# Side-chain swaps in a nanobody against a PIN domain protein

The target is a bacterial PIN domain-containing protein.

Target sequence: MIYLDTHIVVWLYSGDIGRLSNLSIALINEHDLFVSPIVILELQYLYEIKRITKKASDVIADLSNRIGLEVCNKDFINIITKATNLKWTRDPFDRIIVSNAALGGDVLVTKDQAMLNNYNNSKW

Starting nanobody, numbered sequentially along the chain: QLQLVESGGGLVQAGGSMRLSCAASGTTGPIFKGWHRQAPGKQRELVAKILKGVTQYDDSVKGRFTISRDNTKNTVYLQMNSLKVEDTAVYYCAAWDLDDGDTTYWGQGTQVTVSS

Predicted complex (target, then binder):
């Protein structure tokens, strides 16, 4: 299984495959796809500030149907506890996204350079 | 070695339809990138990409062309409808082989000629 950050979800939803790296394309093609539940909240925030045109529920439903995207069901208290110890970023979305993947040592597909520098199983 | 063979090209009247095929062999898991085309004197350009159930099309073909894949045959298809003279080009499929790093493999191409 692999985890996707919010930008990857947005690009997949919009069909912007050309923004994806060769490695991320290979990982997405070969693995089951998951997002942290916090990605739903971030998608809804982006919709409310007009950065994307569809609400989170529409994006998630569409990608569930088209690519089998699943929302992670790991214990949220454990994710948050791990996120409180994550000091290299102050962004609460990023702390939770990374900690959700890191709880099981899972791969996180992301272009974010801070994540790539600080989480060993982040890939681009 | 990953090898790609395009087929299905030829001569077609404007407004007609044609289906291209690209068969992959020589590896156990090619990652199809999709279709490109090159008209005489022009650069190769994207036509369509595919990643699982996500597709991307160049604006000039959107609504007329459909990319699909048959998982059982290691084959990707391009269904081309409402063909126009400007669709005349050599069509190439592209795929990636993980064992060769990030090397893109191209087929030999298939000529599509649309006459008025």
């Amino acid at each position: 299984m692999i985890y996707l950050d919010t930008h990857i979800v947005v690009w997949l939803y919009s069909g912007d495959i050309g923004r994806l790296s060769n490695l991320s394309i290979a990982l997405i093609n070969e693995h089951d796809l998951f997002v942290s539940p916090i990605v739903i909240l971030e998608l809804q925030y982006l919709y409310e500030i007009k950065r994307i045109t569809k609400k989170a529920s529409d994006v998630i439903a569409d990608l569930s149907n088209r690519i089998g995207l699943e929302v992670c069901n790991k214990d949220f208290i454990n994710i948050i506890t791990k996120a409180t110890n994550l000091k290299w970023t102050r962004d609460p979305f990023d702390r939770i996204i990374v900690s959700n993947a890191a709880l099981g040592g899972d791969v996180l597909v992301t272009k974010d350079q801070a994540m790539l520098n600080n989480y060993n199983n982040s890939k681009w | 070695q990953l090898q790609l063979v395009e087929s299905g090209g030829g001569l077609v009247q404007a407004g007609g339809s044609m289906r291209l095929s690209c068969a992959a062999s020589g590896t156990t898991g090619p990652i199809f990138k999709g279709w490109h085309r090159q008209a005489p004197g022009k650069q190769r350009e994207l036509v369509a990409k595919i990643l699982k159930g996500v597709t991307q099309y160049d604006d000039s073909v959107k609504g007329r062309f459909t990319i699909s894949r048959d998982n059982t045959k290691n084959t990707v298809y391009l269904q081309m409808n409402s063909l126009k003279v400007e669709d005349t080009a050599v069509y190439y499929c592209a795929a990636w082989d993980l064992d060769d790093g990030d090397t893109t493999y191209w087929g030999q191409g298939t000529q599509v000629t649309v006459s008025s």

All structures and binding changes here are computed predictions, and none has been checked by measurement.

## I31F + K33F

The first variant puts aromatic rings in place of the binder's Ile31 and Lys33 in CDR1. The starting design has no reliable placement on the target, so its contacts are unknown. Looking at I31F + K33F, the predicted binding verdict is unfavorable. The variant cannot be placed either, leaving no contacts to explain the result.

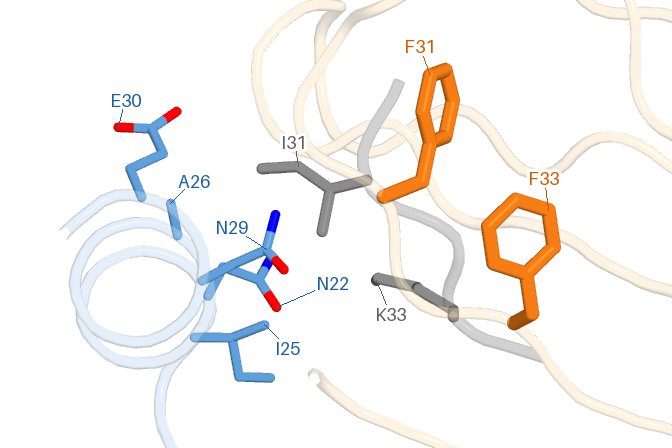
I31F + K33F, with old side chains in gray, new ones in orange, and target residues including Asn22, Ala26 and Glu30 in blue. Throughout, dashed lines are the polar contacts of just the one model drawn; the discussion ignores those that don't recur across predictions.

## I50Y + L98I

With the start still the current lead, Ile50 in CDR2 becomes tyrosine and Leu98 in CDR3 becomes isoleucine. This entry is a predicted regression from the lead. Its position on the target remains uncertain, so the cause is unclear.

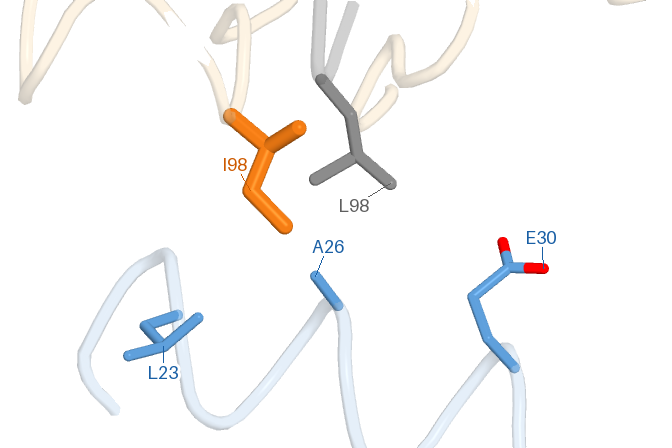
L98I with target Leu23, Ala26 and Glu30.

## I50V + G53W

Within CDR2, Ile50 shrinks to valine and Gly53 gains a bulky indole. The model's output for I50V + G53W is impaired binding. Again, there is no dependable complex to interpret.

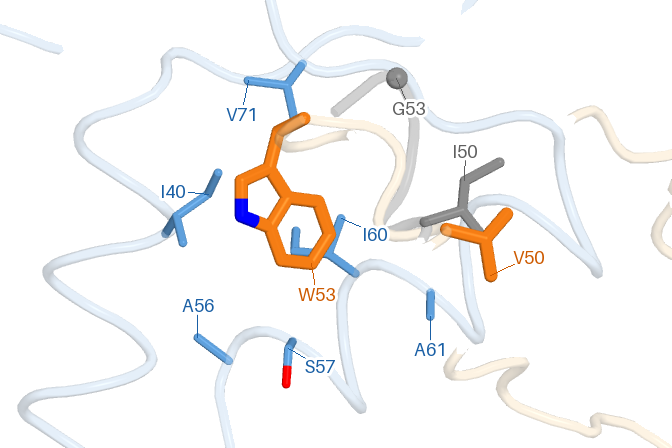
I50V + G53W with target Ile40, Ser57 and Ile60, the old binder overlaid on the new pose.

## I31A + L51W

These swaps trim the binder's Ile31 to alanine and enlarge Leu51 in CDR2 to tryptophan. Against the current lead, the variant is expected to bind more weakly. It finds no convincing placement, and the effects of the swaps cannot be separated.

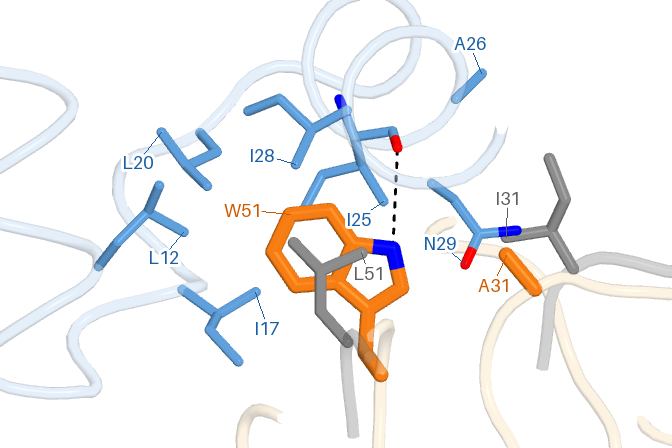
I31A + L51W with target Ile17, Ile25, Ile28 and Asn29.

## W96I

Trp96 in CDR3, whose contacts are likewise unknown, becomes the smaller, branched isoleucine. The predicted grip on the target tightens greatly. The nanobody now takes up a well-defined position, with Ile96 against Asn22 and Ile25 on a target helix. A compact hydrophobic side chain plausibly fits where the indole is too bulky. W96I is carried forward as the current lead.

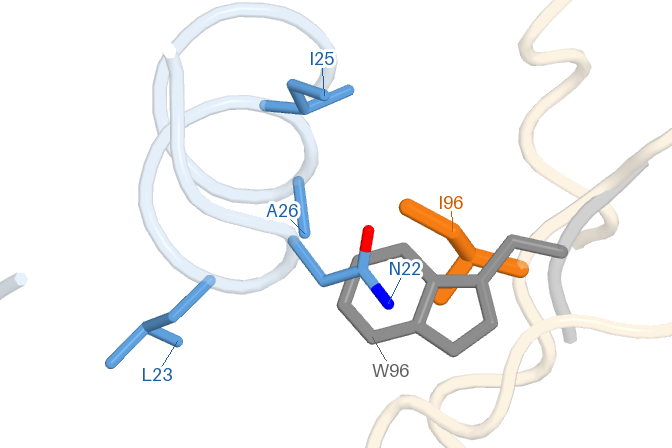
W96I with target Asn22, Leu23, Ile25 and Ala26.

## T104L

Thr104 in CDR3, which hydrogen-bonds to target Asn22, becomes leucine. By the prediction, T104L probably impairs binding severely. The complex is no longer well defined. Leucine's side chain cannot hydrogen-bond, so it may deprive the target's amide of a useful partner.

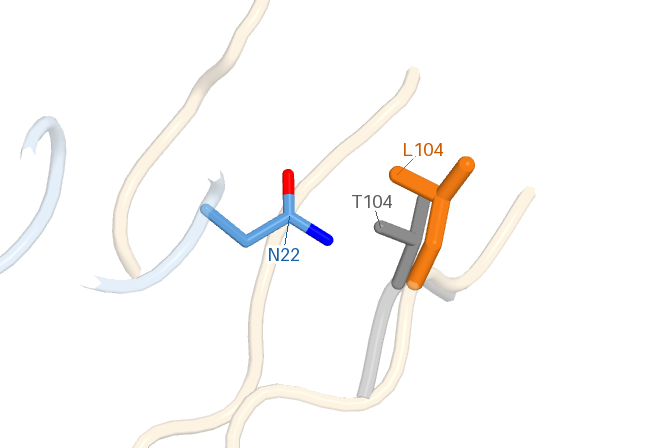
T104L with target Asn22.

## K52N

Lys52 in CDR2 hydrogen-bonds to the backbone of target Ile28 and His31 and lies against target Ile28, Asn29 and Ile67. Looking at its swap to asparagine, the computed verdict is strongly unfavorable. No reliable placement remains. Asparagine is shorter and uncharged, and likely cannot reach the backbone carbonyls that suit lysine's amino group.

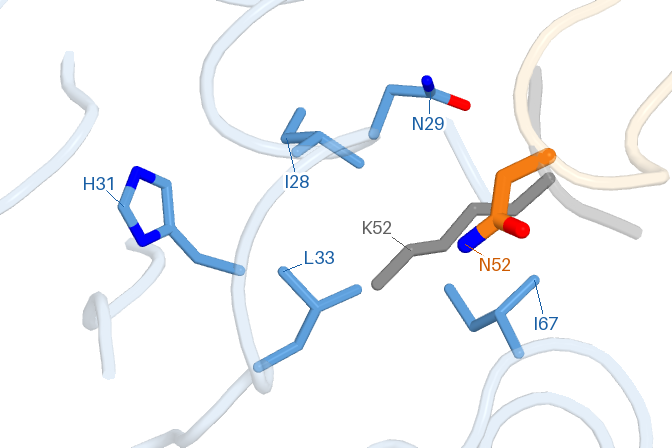
K52N with target Ile28, Asn29, His31 and Ile67.

## K52R + T55G

Here the same backbone-binding Lys52 becomes arginine, while Thr55 in CDR2, which only grazes target Gly15, becomes glycine. The entry is a large predicted regression from the current lead. The binder's placement becomes uncertain even though the positive charge is kept. Arginine's broad tip may fit poorly, or glycine may make the loop too flexible.

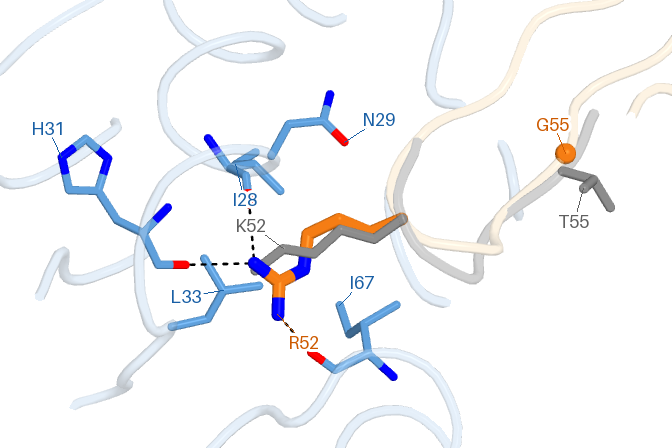
K52R + T55G with target Ile28, Asn29 and His31.

## I96M + D102N

The binder's Ile96, resting on target Asn22 and Ile25, becomes methionine. Asp102 in CDR3, which leans on target Asn22 and makes a backbone hydrogen bond to it, becomes asparagine. The model reports impaired binding. Met96 keeps the same partners, but Asn102 only brushes target Asn22 and Leu23. The lost hydrogen bond could explain the decline, though either swap might be responsible.

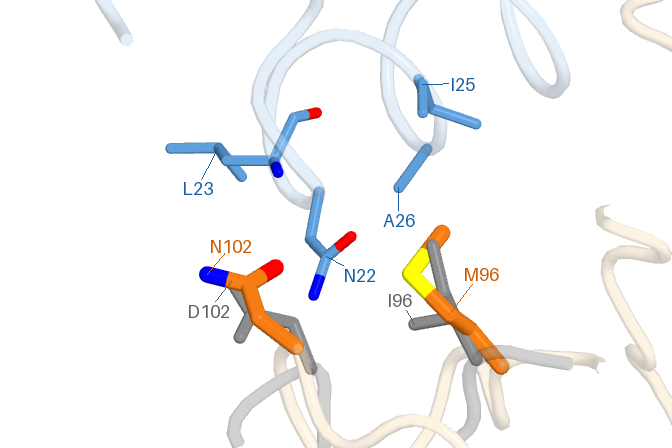
I96M + D102N with target Asn22, Leu23 and Ile25.

## T104Q

The binder's Thr104, a hydrogen-bond partner of target Asn22, becomes the longer polar residue glutamine. Set against the current lead, this variant is predicted to bind more weakly. Gln104 makes only faint contact with that asparagine, without the hydrogen bond. Polarity alone seems insufficient, perhaps because the polar group must sit close to the binder's backbone.

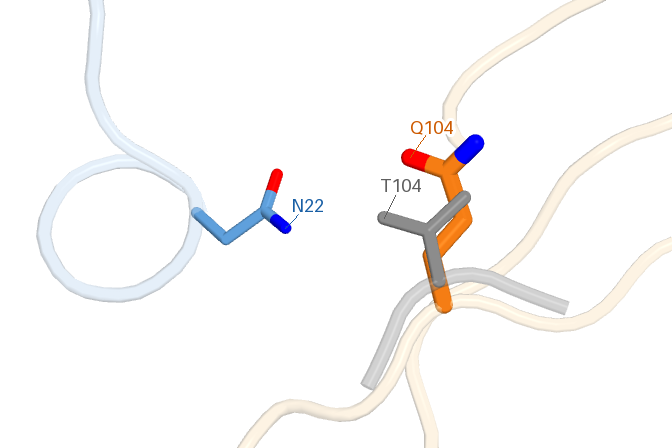
T104Q with target Asn22.

## Q56L

Gln56 in CDR2 meets a target loop, touching Ile17 and hydrogen-bonding to the backbone of Gly18. With leucine in its place, the modelled grip loosens. Leu56 sits against target Gly15 and Ile17, but this nonpolar contact apparently does not repay the lost hydrogen bond.

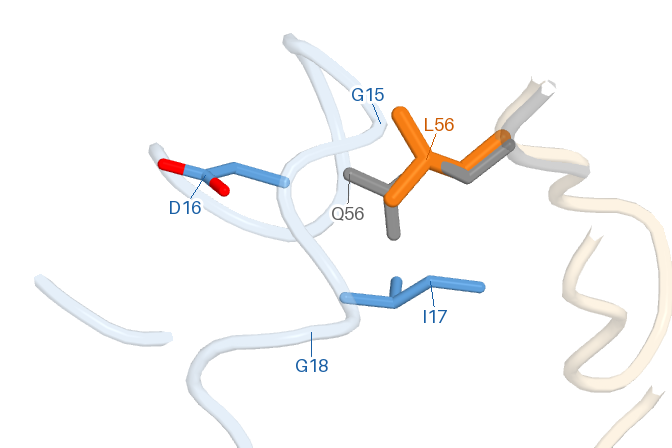
Q56L with target Gly15, Asp16, Ile17 and Gly18.

## K52E + D102R

Both swaps reverse a binder charge: at Lys52, bonded to the backbone of target Ile28 and His31, and at Asp102, which contacts target Asn22. The computation says K52E + D102R probably impairs binding greatly. The variant has no trustworthy placement. Glutamate cannot donate hydrogen bonds to backbone carbonyls, a plausible cause, although Arg102 may contribute.

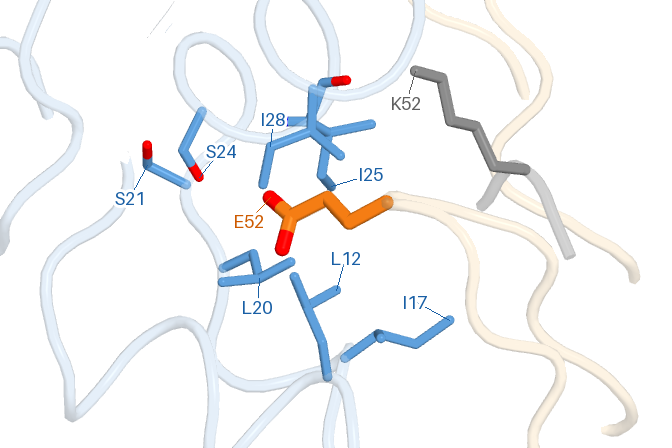
K52E with target Ile17, Ile25 and Ile28, the variant overlaid on the earlier design's pose.

## G53W + T104S

The binder's Gly53, in glancing contact with target Arg66 and Ile67, becomes tryptophan, and Thr104, bonded to target Asn22, becomes serine. Looking at this pair, the predicted verdict is heavily unfavorable. The complex loses its clear arrangement. Since serine retains a hydroxyl, crowding by tryptophan is a tempting explanation, but neither swap is tested alone.

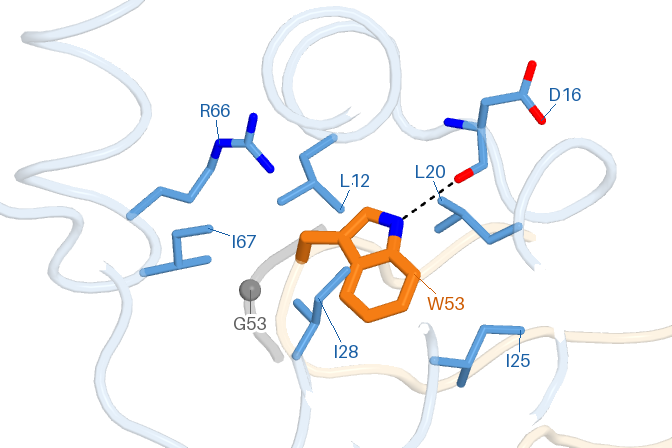
G53W with target Ile28, Arg66 and Ile67.

## V54K

Val54 in CDR2, nestled against target Ile17, becomes lysine. This entry marks a steep predicted regression from the current lead. The binder can no longer be placed reliably. A long, charged side chain is probably a poor substitute in a small hydrophobic contact.

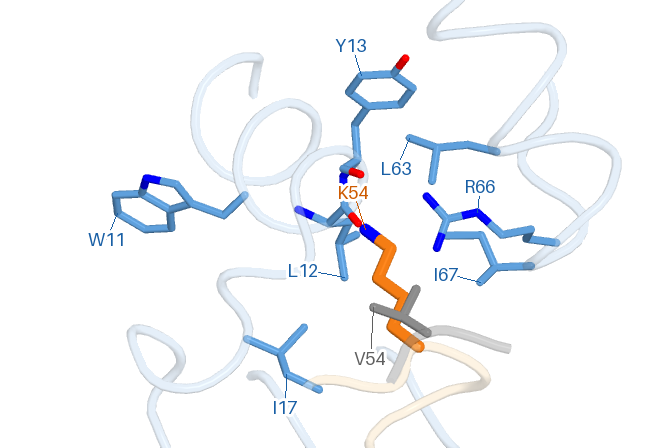
V54K with target Leu12, Ile17, Arg66 and Ile67, the variant overlaid on the earlier design's pose.

## L98S + G101V

In CDR3, Leu98 only skims target Ala26 and becomes serine, while Gly101 has no consistent target partner and becomes valine. The model's output is improved binding. Val101 lies against target Asn22 and Leu23 and makes a backbone hydrogen bond to Asn22, while Ser98 lightly touches target Glu30.

Meanwhile, the binder's Asp102 gives up its contacts with target Asn22, and Ile96 loses touch with target Ile25. The loop seems to shift, with valine taking over Asp102's role and adding hydrophobic contact, though the gain cannot be assigned to one swap. Both join W96I in the current lead.

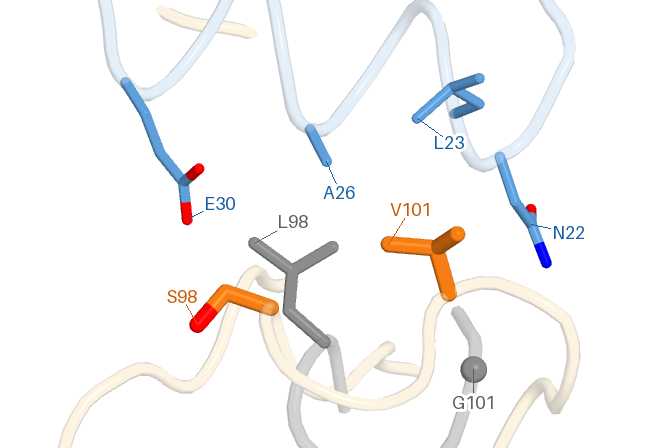
L98S + G101V with target Asn22, Leu23, Ala26 and Glu30, the old binder overlaid on the new pose.

## I96Q

The binder's Ile96, now resting only on target Asn22, becomes glutamine. Compared with the current lead, the variant is expected to bind less tightly. Gln96 keeps that contact and hydrogen-bonds to the asparagine's backbone, and binder Val101 reaches target Ala26.

However, binder Thr104 loses its hydrogen bond to target Asn22, and binder Ile31 and Lys49 part from target Glu30 and Gly18, respectively. The local gain appears to cost more across the rest of the interface.

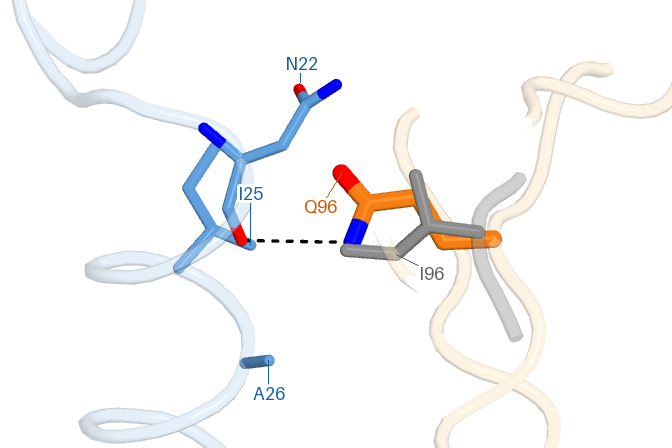
I96Q with target Asn22, Ile25 and Ala26.

## Q56E + T104D

The binder's Gln56, touching target Gly15 and Ile17 and bonded to the backbone of Gly18, becomes glutamate. Its Thr104, bonded to target Asn22, becomes aspartate. The predicted grip tightens.

Glu56 lies along target Gly15, Asp16 and Ile17 and hydrogen-bonds to the backbone of Ile17 as well as Gly18. Asp104 preserves the bond to target Asn22. A carboxylate is a good acceptor for backbone NH groups, which may outweigh Glu56's repulsion from nearby target Asp16. Neither swap is isolated, and both enter the current lead.

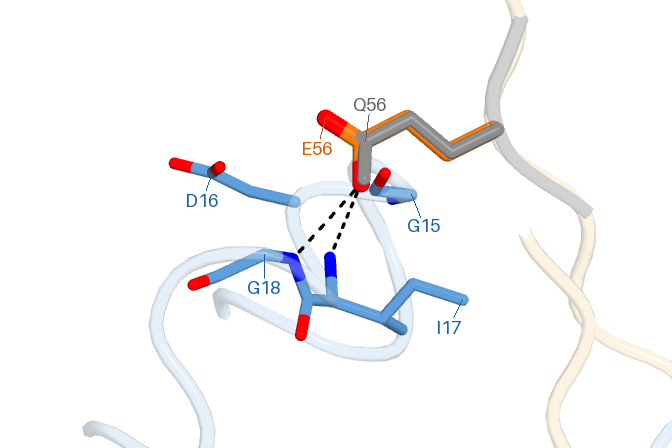
Q56E with target Gly15, Asp16, Ile17 and Gly18.

## E56Y

Tyrosine replaces the binder's Glu56, which bonds to the target loop's backbone beside the like-charged Asp16. According to the model, E56Y probably impairs binding by a wide margin. Tyr56 retains contact only with target Ile17, although binder Lys52 gains a backbone hydrogen bond to target Asn29 and contact with Leu33. Losing the hydrogen bonds to the loop seems to matter much more than relieving the repulsion.

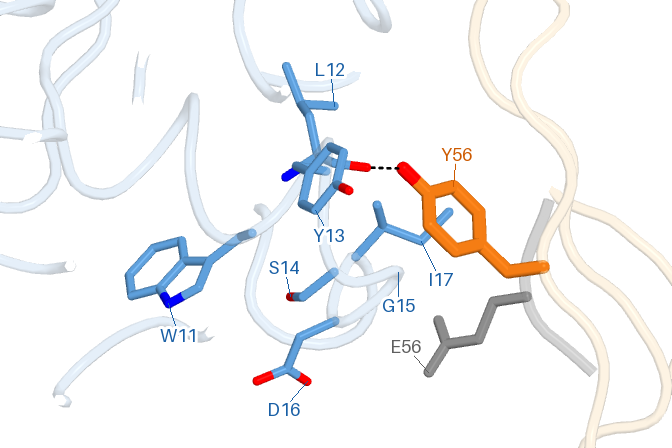
E56Y with target residues Trp11 through Ile17.

## K52Y + G53D

The binder's Lys52, bonded to the backbone of target Ile28 and His31 and touching Asn29 and Ile67, becomes tyrosine. Its neighbor Gly53, just brushing target Arg66 and Ile67, becomes aspartate. Looking at K52Y + G53D, the computed verdict is strongly unfavorable.

Tyr52 lies against target Ile28, Asn29 and Ile67 and bonds to the backbone of Ile28 and Asn29, but not His31. Asp53 meets target Arg66. Elsewhere, binder Leu51 loses target Ile25 and Asn29, and binder Ile31 loses target Glu30. The larger pair may push neighboring residues off the helix.

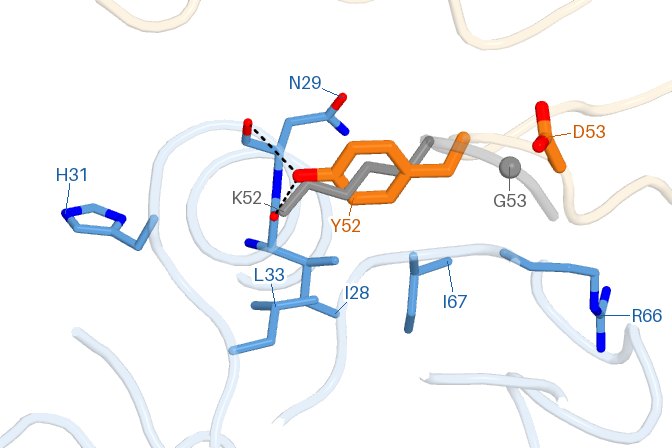
K52Y + G53D with target Ile28, Asn29, His31, Arg66 and Ile67.

## The best design and what the target wants

The best predicted design is W96I + L98S + G101V + Q56E + T104D. It is computed to bind far better than the start, with a confidently modelled interface.

Final sequence: QLQLVESGGGLVQAGGSMRLSCAASGTTGPIFKGWHRQAPGKQRELVAKILKGVTEYDDSVKGRFTISRDNTKNTVYLQMNSLKVEDTAVYYCAAIDSDDVDTDYWGQGTQVTVSS

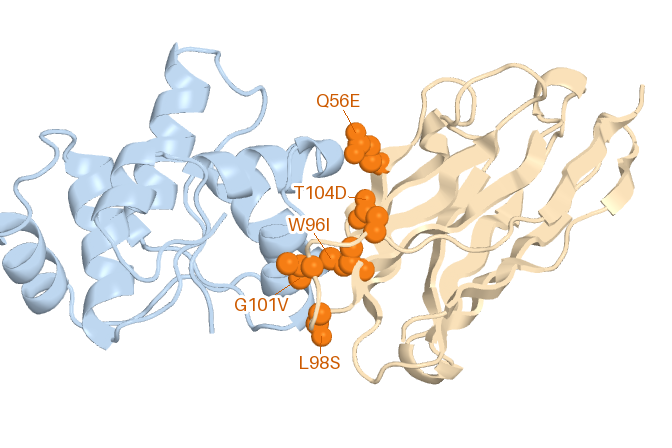
The whole final complex, with the target in pale blue, the binder in pale orange and side chains that differ from the start as orange spheres.

The predictions favor a binder that surrounds target Asn22 with compact packing and well-placed polar groups. Binder Ile96 and Val101 supply the packing, while Lys33, Asp104 and the Val101 backbone supply hydrogen bonds. Isoleucine is preferred to tryptophan or glutamine at binder position 96, and a short polar side chain to leucine or glutamine at 104.

Farther along that helix, the favored design lays its aliphatic Ile31 and Leu51 across the stretch from target Ile25 to Glu30. Its Ser98 now hydrogen-bonds to target Glu30, and framework Arg69 to target Asn29. At the helix's end, the predictions favor binder Lys52 as a long, slender donor to the target backbone. Every variant replacing it fares much worse, though only asparagine is tested alone.

At the target loop from Gly15 to Gly18, they favor hydrophobic binder Val54 beside target Ile17 and a backbone hydrogen-bond acceptor, such as glutamate, at binder position 56. They disfavor lysine at 54, leucine or tyrosine at 56 and, on the evidence of paired swaps only, anything tried in place of binder Gly53. Throughout, they argue against gaining a local contact at the expense of the wider interface.